# Reading a nanobody's interface with leucyl/phenylalanyl-tRNA--protein transferase

The starting design is a nanobody that sets all three of its binding loops (CDRs) against leucyl/phenylalanyl-tRNA--protein transferase from Bacteroidota. The structures and binding effects described here are computed predictions, not measurements.

Target sequence: MPYRLNPNTLDFPPVQYADEDGLLAVGGDLSEERIIKAYKNGIFPWYSDYSPILWWSPDPRFVILPNNFKFAKSLRPILRKQEFKVTFNKAFERVMQHCKMAYRPDQEGTWITSEMQQAFINLHYQGFAHSVEVWKNDKLVGGLYGEIVGTCFFGESMFALENNASKVGFVVLMKNLLANGFEMIDCQVFTEHLSRFGADMIPREEFIERLEKGKEKIFDKENFEKNFNDSAEFIL

Starting binder sequence: QLQLVESGGGLVQAGGSMRLSCAASRNLGMYIRGWHRQAPGKQRELVAKILLFFTYYADSVKGRFTISRDNTKNTVYLQMNSLKVEDTAVYYCAAHYPPWGEDYWGQGTQVTVSS

The two are predicted to dock like this:
């Protein structure tokens, strides 16, 4: 049985208590303080509107380490053409809404509840959650969002309304993160999609050690936003 | 490469029972596992889905169908009871990880309910 969170405290069990699926705890709330505490301890919420709040810390953990980042050669001409403009933190609410809507057509319910959506919007305005926007002809055609703790970026979700839009957004983000000393990109669980960008499994113990070390550095949000660069000269 | 393989389909008389199985080539504990179906001339529709122990059923199958999982075999089952002719369809198993748009589908298995 997974640990049931006490609603009166922000405490989580040690990540080693997660089961073979990576489930650590059930319940609690989506308060900003609890969510921040979770990410700082290598724990994240992932659940559907037909389940309670579920908190996860999988072992192994799926991450991109800086030396392993790669992308398909077929993406290089697309990046070189610069038909997509990529921005950071310009339209978080719109990115979140698109991610919520993108997975509805064949499924009853949603994995991003209205409560989760509002919680992450609040975290964005506190400087904890961040978005990448991909524009073509002044229209939002792709994006992704995630969280930052020190030198770790936690990737949450992405959407694309045009071929390659999310891939372009991800590559531009990765180049900016690596140029700014980021040491780990958390992808949480295996996907073939992120494997193609160099994600691989590491033991959770190693993930936690890297997260703890990265927390010693403070993310300079204003500097990162000011210097965010989508030019082909920088990316390629 | 992650693969999903269905088994258990076939012909059954109305009022009968049938169990479908869907084996995955790896552990998918954080994926939403489920069953969809597509009747001739209709759109594919969700039948049931499961995340860990938490289940969802389409109204048309509630009380008659049960989804379950065996984590040790990476397998999800659909137990179909009190079958009706309108349950006739190709049944597809699926595994979804929506945050990154990761979707896997089986090739489908035919279920035919005769009167």
């Amino acid at each position: 049985m997974p640990y049931r969170l006490n609603p009166n405290t922000l405490d989580f069990p040690p990540v080693q208590y997660a089961d073979e699926d990576g489930l650590l705890a059930v319940g609690g709330d989506l308060s900003e303080e609890r969510i921040i505490k979770a990410y700082k301890n290598g724990i994240f919420p992932w659940y559907s509107d037909y389940s309670p709040i579920l908190w996860w810390s999988p072992d192994p953990r799926f991450v991109i380490l800086p030396n392993n980042f790669k992308f398909a050669k077929s993406l290089r001409p697309i990046l070189r053409k610069q038909e997509f403009k990529v921005t950071f933190n310009k339209a978080f609410e719109r990115v979140m809404q698109h991610c919520k809507m993108a997975y509805r057509p064949d499924q009853e319910g949603t994995w991003i509840t209205s409560e989760m959506q509002q919680a992450f919007i609040n975290l964005h305005y506190q400087g904890f959650a961040h978005s990448v926007e991909v524009w073509k002809n002044d229209k939002l055609v792709g994006g992704l969002y995630g969280e930052i703790v020190g030198t770790c970026f936690f990737g949450e979700s992405m959407f694309a309304l045009e071929n390659n839009a999310s891939k372009v957004g991800f590559v531009v983000l990765m180049k900016n993160l690596l140029a700014n000393g980021f040491e780990m990109i958390d992808c949480q669980v295996f996907t073939e999609h992120l494997s193609r960008f160099g994600a691989d499994m590491i033991p959770r113990e190693e993930f936690i050690e890297r997260l703890e070390k990265g927390k010693e550095k403070i993310f300079d949000k204003e500097n990162f936003e000011k210097n965010f660069n989508d030019s082909a000269e920088f990316i390629l | 490469q992650l693969q999903l393989v269905e088994s258990g389909g076939g012909l059954v008389q109305a009022g009968g029972s049938m169990r479908l199985s869907c084996a995955a080539s790896r552990n998918l504990g954080m994926y939403i596992r489920g069953w969809h179906r597509q009747a001739p001339g209709k759109q594919r529709e969700l039948v049931a889905k499961i995340l860990l122990f938490f289940t969802y059923y389409a109204d048309s199958v509630k009380g008659r169908f049960t989804i379950s999982r065996d984590n040790t075999k990476n397998t999800v089952y659909l137990q179909m009871n009190s079958l009706k002719v309108e349950d006739t369809a190709v049944y597809y198993c699926a595994a979804h990880y929506p945050p990154w748009g990761e979707d896997y589908w089986g090739q489908g298995t035919q279920v035919t309910v005769s009167s």

Numbering is sequential along each chain, without an antibody scheme. CDR1 lies against target Trp46, Trp56 and Phe190, CDR2 meets target Asp21, Tyr50 and Glu108, and CDR3 reaches target Trp111, Glu156 and Thr191. Each round edits the working design, the best variant so far, and is compared with it.

## CDR2 and CDR3 around target Tyr50 and Trp46

Round 1. What does p.Lys49Leu do in CDR2?

Prediction: The modelled interaction gets far weaker, so lysine stays. Binder Lys49 rests against target Tyr50 and hydrogen-bonds to the backbone of target Glu108. Leucine's side chain cannot donate that bond, a plausible cause, but the variant cannot be placed reliably enough to read its contacts.

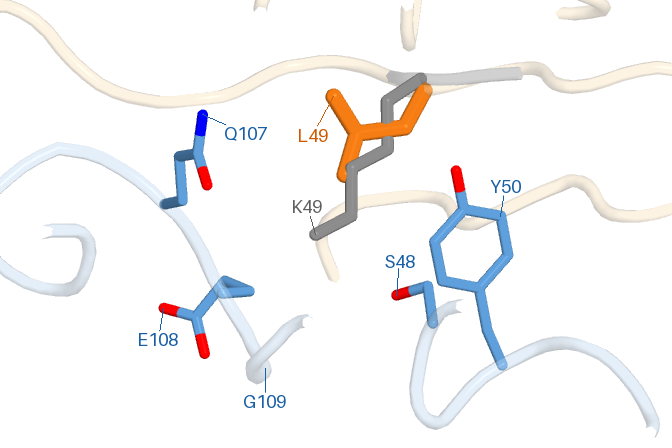
The p.Lys49Leu variant overlaid on the earlier pose near target Tyr50 and Glu108, with the old side chain gray, the new one orange and target residues blue. These views use one predicted model apiece and draw its polar contacts as dashes; only those that persist from model to model count as bonds in the text.

Round 2. How does p.Tyr97Thr in CDR3 fare?

Prediction: Predicted affinity is about the same, and the edit is not kept. Tyrosine packs against target Trp46 and Val189, whereas threonine only grazes target Val189 and Thr191. New contacts elsewhere, including binder Leu51 against target Trp46, may compensate.

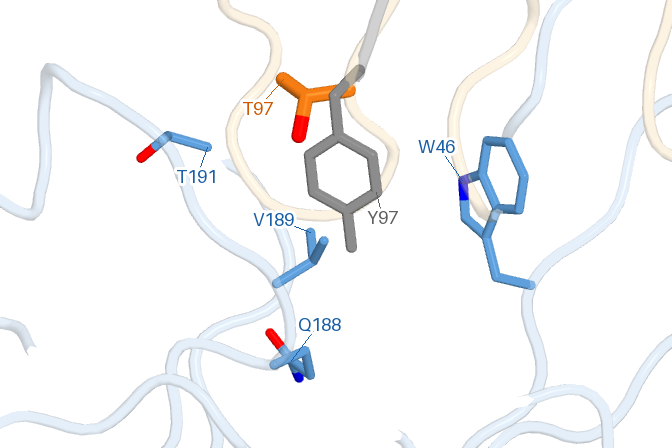
The p.Tyr97Thr edit beside target Trp46, Val189 and Thr191.

Round 3. What follows from p.Leu51Ile in CDR2?

Prediction: The modelled interaction holds roughly steady, and leucine remains. Isoleucine keeps the contact with target Tyr50 but loses target Leu54, suggesting some tolerance for a differently branched hydrophobic side chain of equal size.

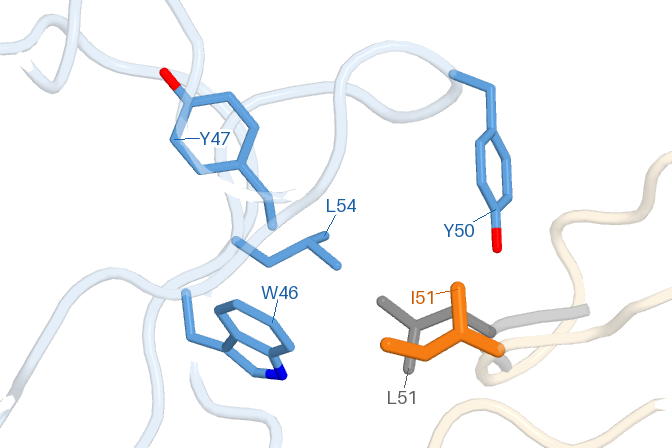
The p.Leu51Ile edit near target Tyr50 and Leu54.

Round 4. What happens when CDR3 takes p.Tyr97Glu and p.Pro98Glu together?

Prediction: Predicted affinity is lower, and neither edit is kept. Binder Glu97 trades target Trp46 and Val189 for Thr191. Binder Glu98 loses proline's contact with target Tyr103 but gains a salt bridge to target Arg104 and a hydrogen bond to target Trp111. Stripping water from carboxylates on this aromatic surface may cost more than those bonds repay, though the edits cannot be judged separately.

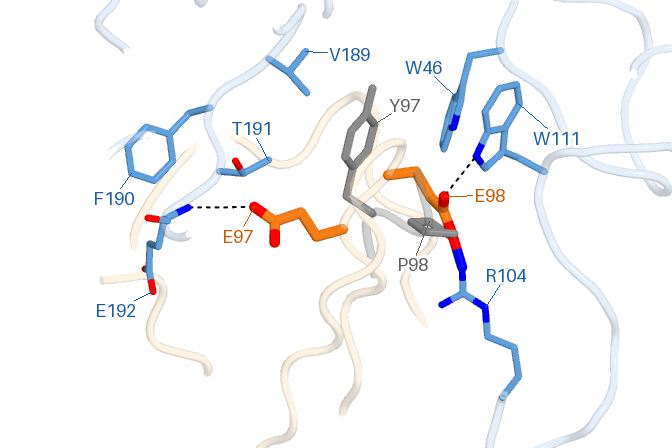
The p.Tyr97Glu and p.Pro98Glu edits among target Trp46, Arg104, Trp111 and Thr191.

Round 5. What comes of pairing p.Tyr97Trp with p.Pro99Arg?

Prediction: The modelled interaction gets stronger, and both edits enter the working design. Binder Trp97 retains target Trp46 and Val189 and adds Thr191. Binder Arg99 gives up target Trp46 but preserves proline's backbone hydrogen bonds to target Ser157 and Met158. It also forms a salt bridge with target Glu156 and a hydrogen bond to the backbone of target Pro45. Broader packing or charge pairing could explain the gain; this round isolates neither.

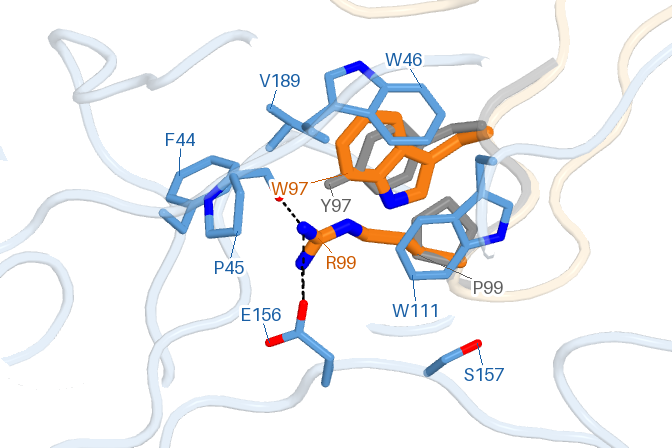
The p.Tyr97Trp and p.Pro99Arg edits among target Pro45, Trp46, Glu156 and Val189.

## CDR1 and CDR3 near target Trp56, Glu192 and Ser157

Round 6. How does CDR1 respond to p.Met30Phe?

Prediction: Predicted affinity is lower, so methionine stays. In the working design, binder Met30 touches target Phe44, Trp46, Trp56, Pro58 and Val189. Phenylalanine exchanges the packing against target Phe44 and Trp46 for Asp21 and Gly22. A rigid ring may fit this space less easily than a flexible chain.

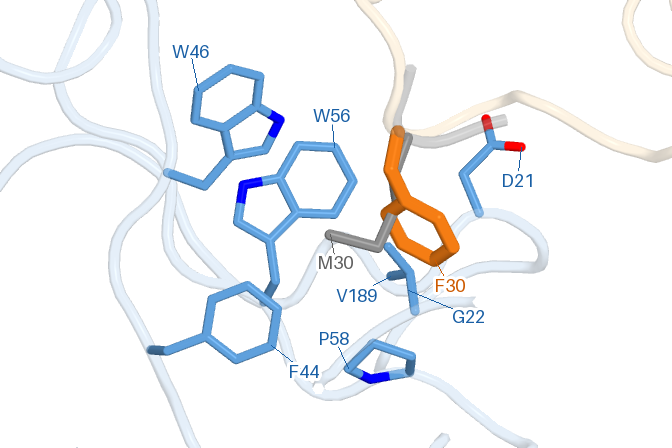
The p.Met30Phe edit amid target Asp21, Phe44, Trp46 and Trp56.

Round 7. How does the same position respond to p.Met30Ala?

Prediction: Predicted affinity is higher, and alanine is carried forward. It sheds much of methionine's packing, keeping target Trp56 and the backbone hydrogen bond to target Trp46. Meanwhile, binder Leu51 gains contact with target Tyr47, Tyr50 and Leu54. A small residue may let the neighbouring loop settle closer.

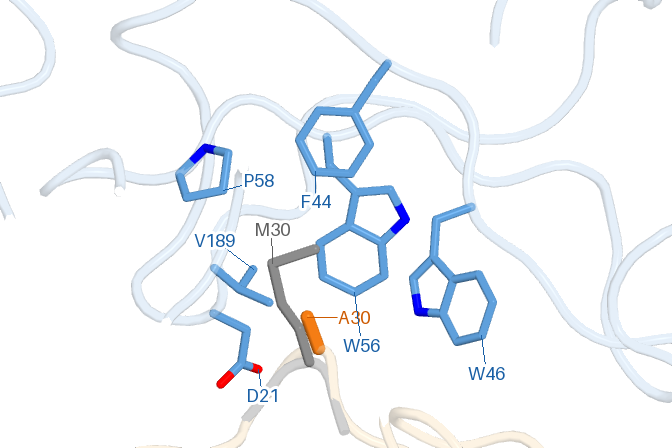
The p.Met30Ala edit beside target Trp46 and Trp56.

Round 8. What is the effect of p.Glu102His in CDR3?

Prediction: A weaker modelled interaction results, and glutamate remains. Although binder Glu102 sits near the like charge of target Glu192, it hydrogen-bonds to that residue's backbone and packs against target Thr191. Histidine makes no lasting contact, so those interactions appear to outweigh any repulsion.

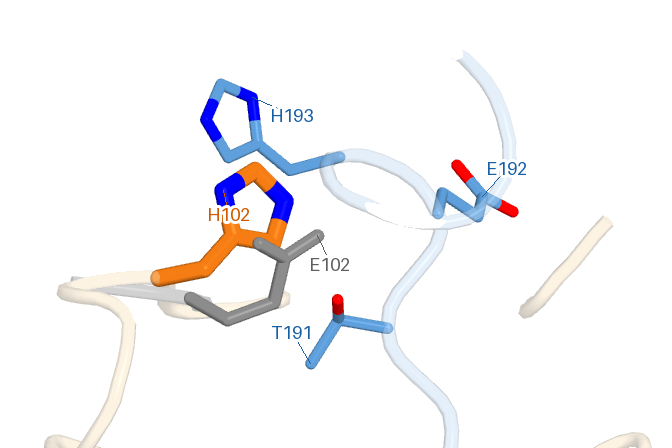
The p.Glu102His edit near target Thr191, Glu192 and His193.

Round 9. What does p.Ala30Tyr do in CDR1?

Prediction: Predicted affinity is far lower, so alanine stays. Tyrosine keeps alanine's contacts and adds target Val189, but binder Leu52 loses target Asp21 and binder Trp97 loses target Thr191. As with phenylalanine, bulk seems unwelcome, although these contact changes do not fully explain so large a drop.

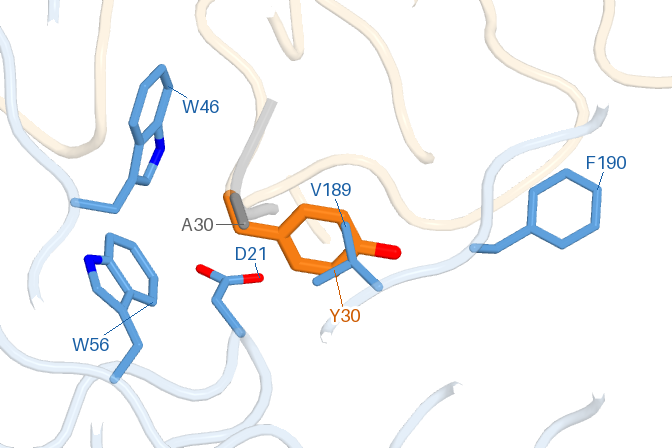
The p.Ala30Tyr edit beside target Trp46, Trp56 and Val189.

Round 10. How does p.Arg99Trp in CDR3 compare?

Prediction: The modelled interaction weakens, and arginine is retained. Tryptophan lies against target Glu156 and Ser157 without arginine's salt bridge or hydrogen bonds. Even the bonds from the binder's backbone disappear, suggesting that the ring displaces the loop.

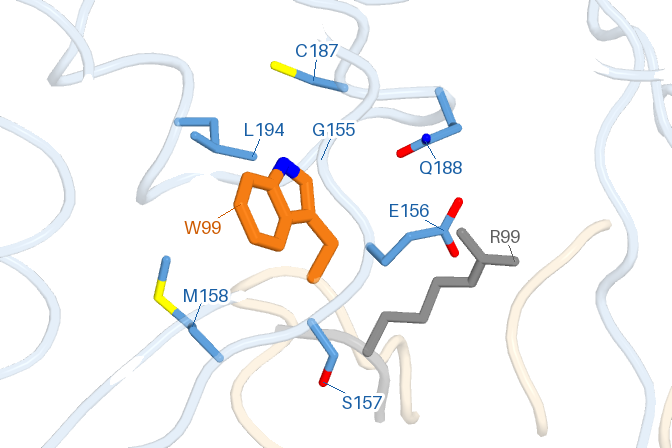
The p.Arg99Trp edit near target Glu156, Ser157 and Met158.

## Loop contacts near target Tyr50, Asp21 and Gln107

Round 11. What follows from p.Leu51Tyr in CDR2?

Prediction: Predicted affinity is lower, and leucine stays. Tyrosine keeps target Tyr47 and Leu54, adds Trp46 and Trp56, and hydrogen-bonds to the target backbone at Trp46. However, both it and binder Tyr56 lose target Tyr50, while binder Leu52 loses target Asp21 and Leu54. The larger ring may gain contacts at its neighbours' expense.

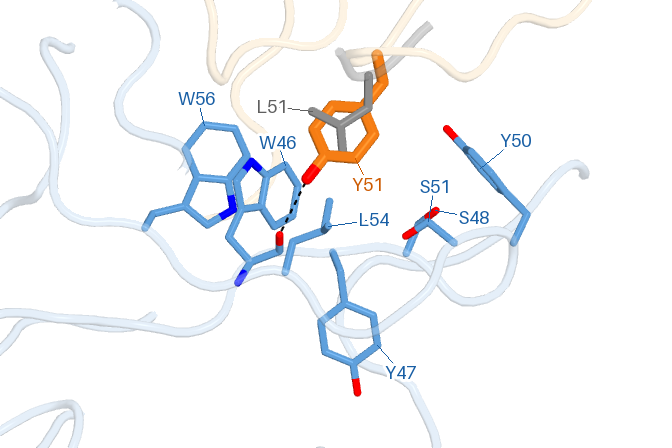
The p.Leu51Tyr edit among target Trp46, Tyr47, Tyr50 and Leu54.

Round 12. What happens with p.Gly29Lys in CDR1 plus p.Tyr104Gly in CDR3?

Prediction: The modelled interaction gets much weaker, and both edits are dropped. Where glycine made little contact, binder Lys29 forms salt bridges with target Glu20 and Asp21, but binder Arg69 loses its own bridge to that aspartate. Binder Gly104 forfeits tyrosine's packing and hydrogen bond with target Glu192. Either edit, or both, could be responsible.

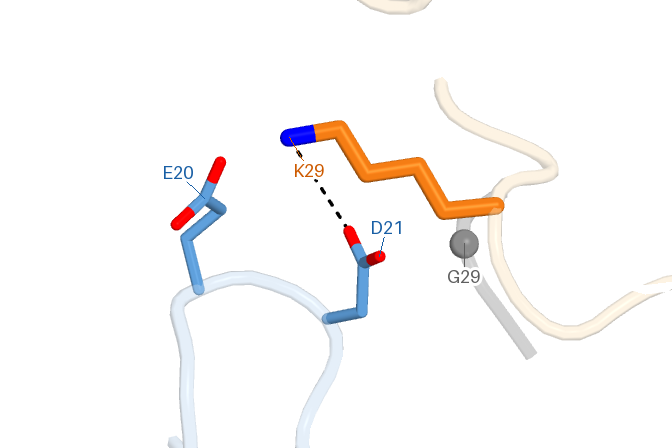
The p.Gly29Lys edit beside target Glu20 and Asp21.

Round 13. How does CDR3 respond to p.His96Trp?

Prediction: Predicted affinity is essentially unchanged, so histidine remains. Tryptophan reaches target Gln107, whereas histidine has no consistent partner in this working design. Leaning on a flexible polar side chain probably offers little.

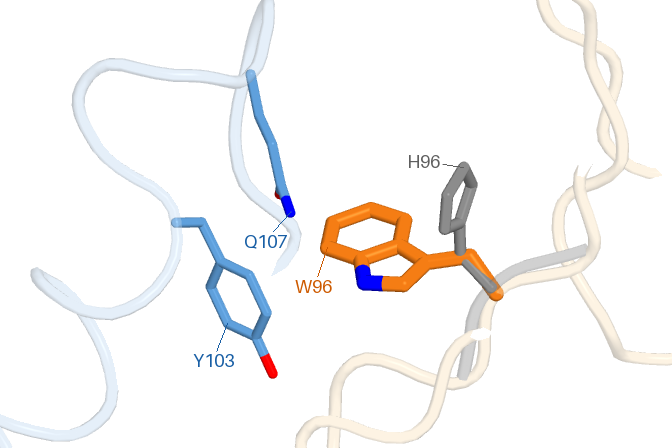
The p.His96Trp edit near target Tyr103 and Gln107.

Round 14. What is the effect of p.Phe54Met in CDR2?

Prediction: The edit lowers predicted affinity and is set aside. Methionine preserves contact with target Tyr50, Ser51 and Pro52 but misses Leu54, and some CDR3 contacts also lapse. A flat aromatic ring may cover this patch better.

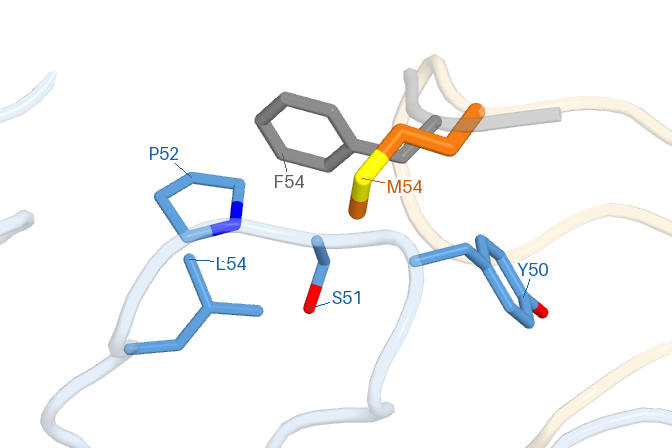
The p.Phe54Met edit against target Tyr50, Ser51, Pro52 and Leu54.

## The CDR3 tip and the CDR2 turn

Round 15. What does p.Arg99Pro do in CDR3?

Prediction: The modelled interaction is about as strong as before, and arginine stays. Proline lacks the salt bridge to target Glu156 but packs against target Trp46 and, unlike tryptophan, keeps the backbone bonds to target Ser157 and Met158. Those bonds may matter more than charge. This also hints that binder Trp97 drives the gain in round 5, although binder position 30 has since changed.

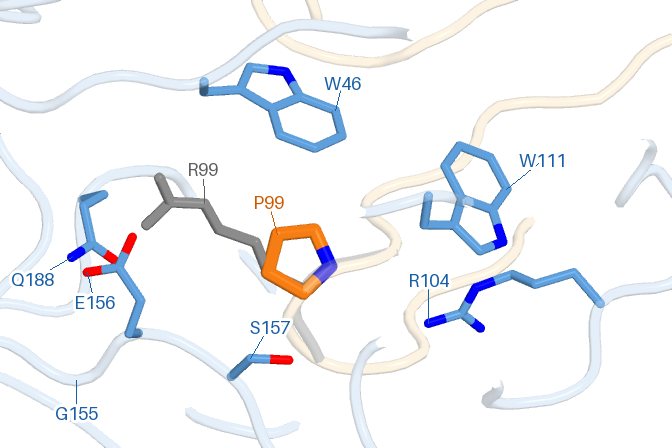
The p.Arg99Pro edit near target Trp46, Glu156 and Ser157.

Round 16. How does p.Leu52Tyr in CDR2 fare?

Prediction: The modelled interaction strengthens, and tyrosine joins the working design. It keeps leucine's contacts with target Asp21, Leu23 and Trp56, loses Leu54, and reaches target Pro2 and Asp19, hydrogen-bonding to the latter. A ring tipped with a hydroxyl seems suited to this hydrophobic patch with an acidic rim.

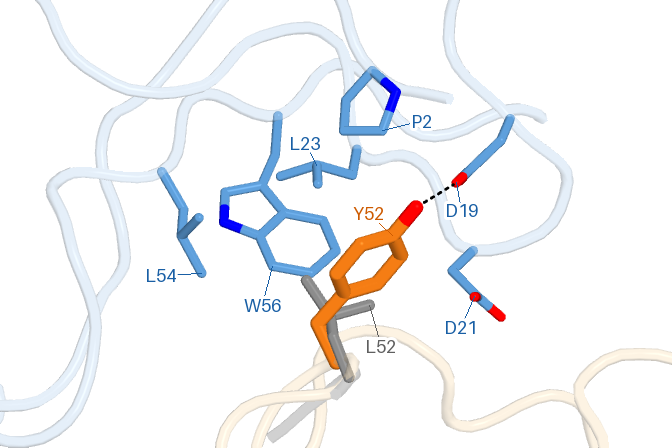
The p.Leu52Tyr edit among target Pro2, Asp19, Leu23 and Trp56.

Round 17. What follows from p.Thr55Gln in CDR2?

Prediction: Predicted affinity hardly moves, and threonine remains. Both side chains merely brush target Tyr50, so this position probably contributes little.

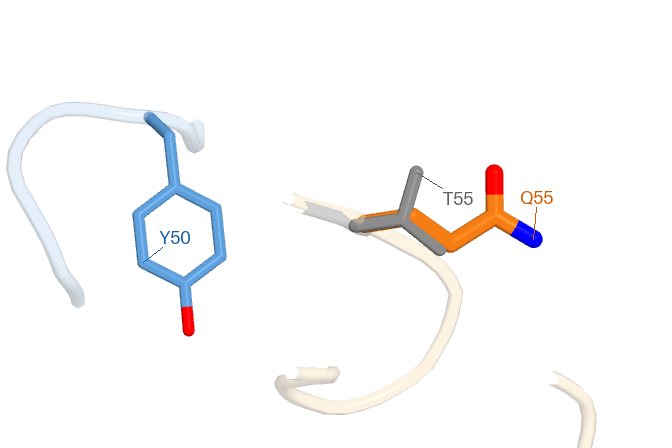
The p.Thr55Gln edit beside target Tyr50.

## The whole interface

The best design in the series carries p.Met30Ala, p.Leu52Tyr, p.Tyr97Trp and p.Pro99Arg. Its interface is modelled with confidence, and its predicted affinity is far higher than the starting design's.

Final binder sequence: QLQLVESGGGLVQAGGSMRLSCAASRNLGAYIRGWHRQAPGKQRELVAKILYFFTYYADSVKGRFTISRDNTKNTVYLQMNSLKVEDTAVYYCAAHWPRWGEDYWGQGTQVTVSS

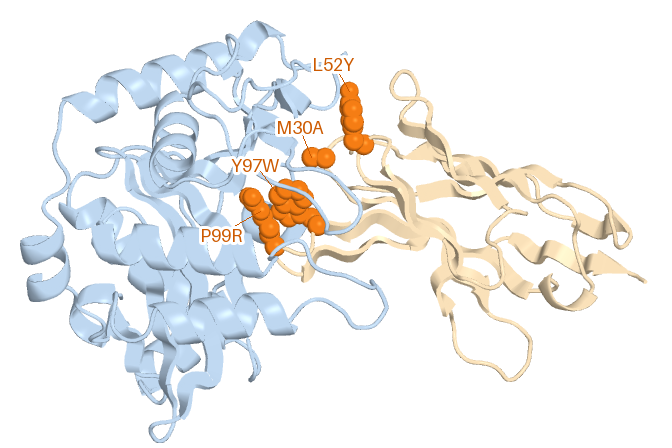
The final complex, with the target pale blue, the binder pale orange and side chains that differ from the start as orange spheres.

In the binder's CDR1, the predictions favor a small residue at position 30, beside target Trp46 and Trp56. In CDR2, they favor lysine at 49 to reach the target backbone, a medium aliphatic side chain at 51, tyrosine at 52 to meet target Asp19, and phenylalanine at 54. In CDR3, they favor tryptophan at 97, tested only in a paired edit, arginine or proline at 99 to preserve the backbone bonds, and glutamate at 102. Binder positions 55 and 96 appear tolerant of the edits tried.

The predictions argue against aromatic bulk at binder positions 30, 51 and 99, and against removing the hydrogen bonds at 49 and 102. They also disfavor paired glutamates at 97 and 98, and lysine at 29 combined with glycine at 104. Additional contacts are no guarantee of higher predicted affinity, especially when neighbouring residues lose theirs.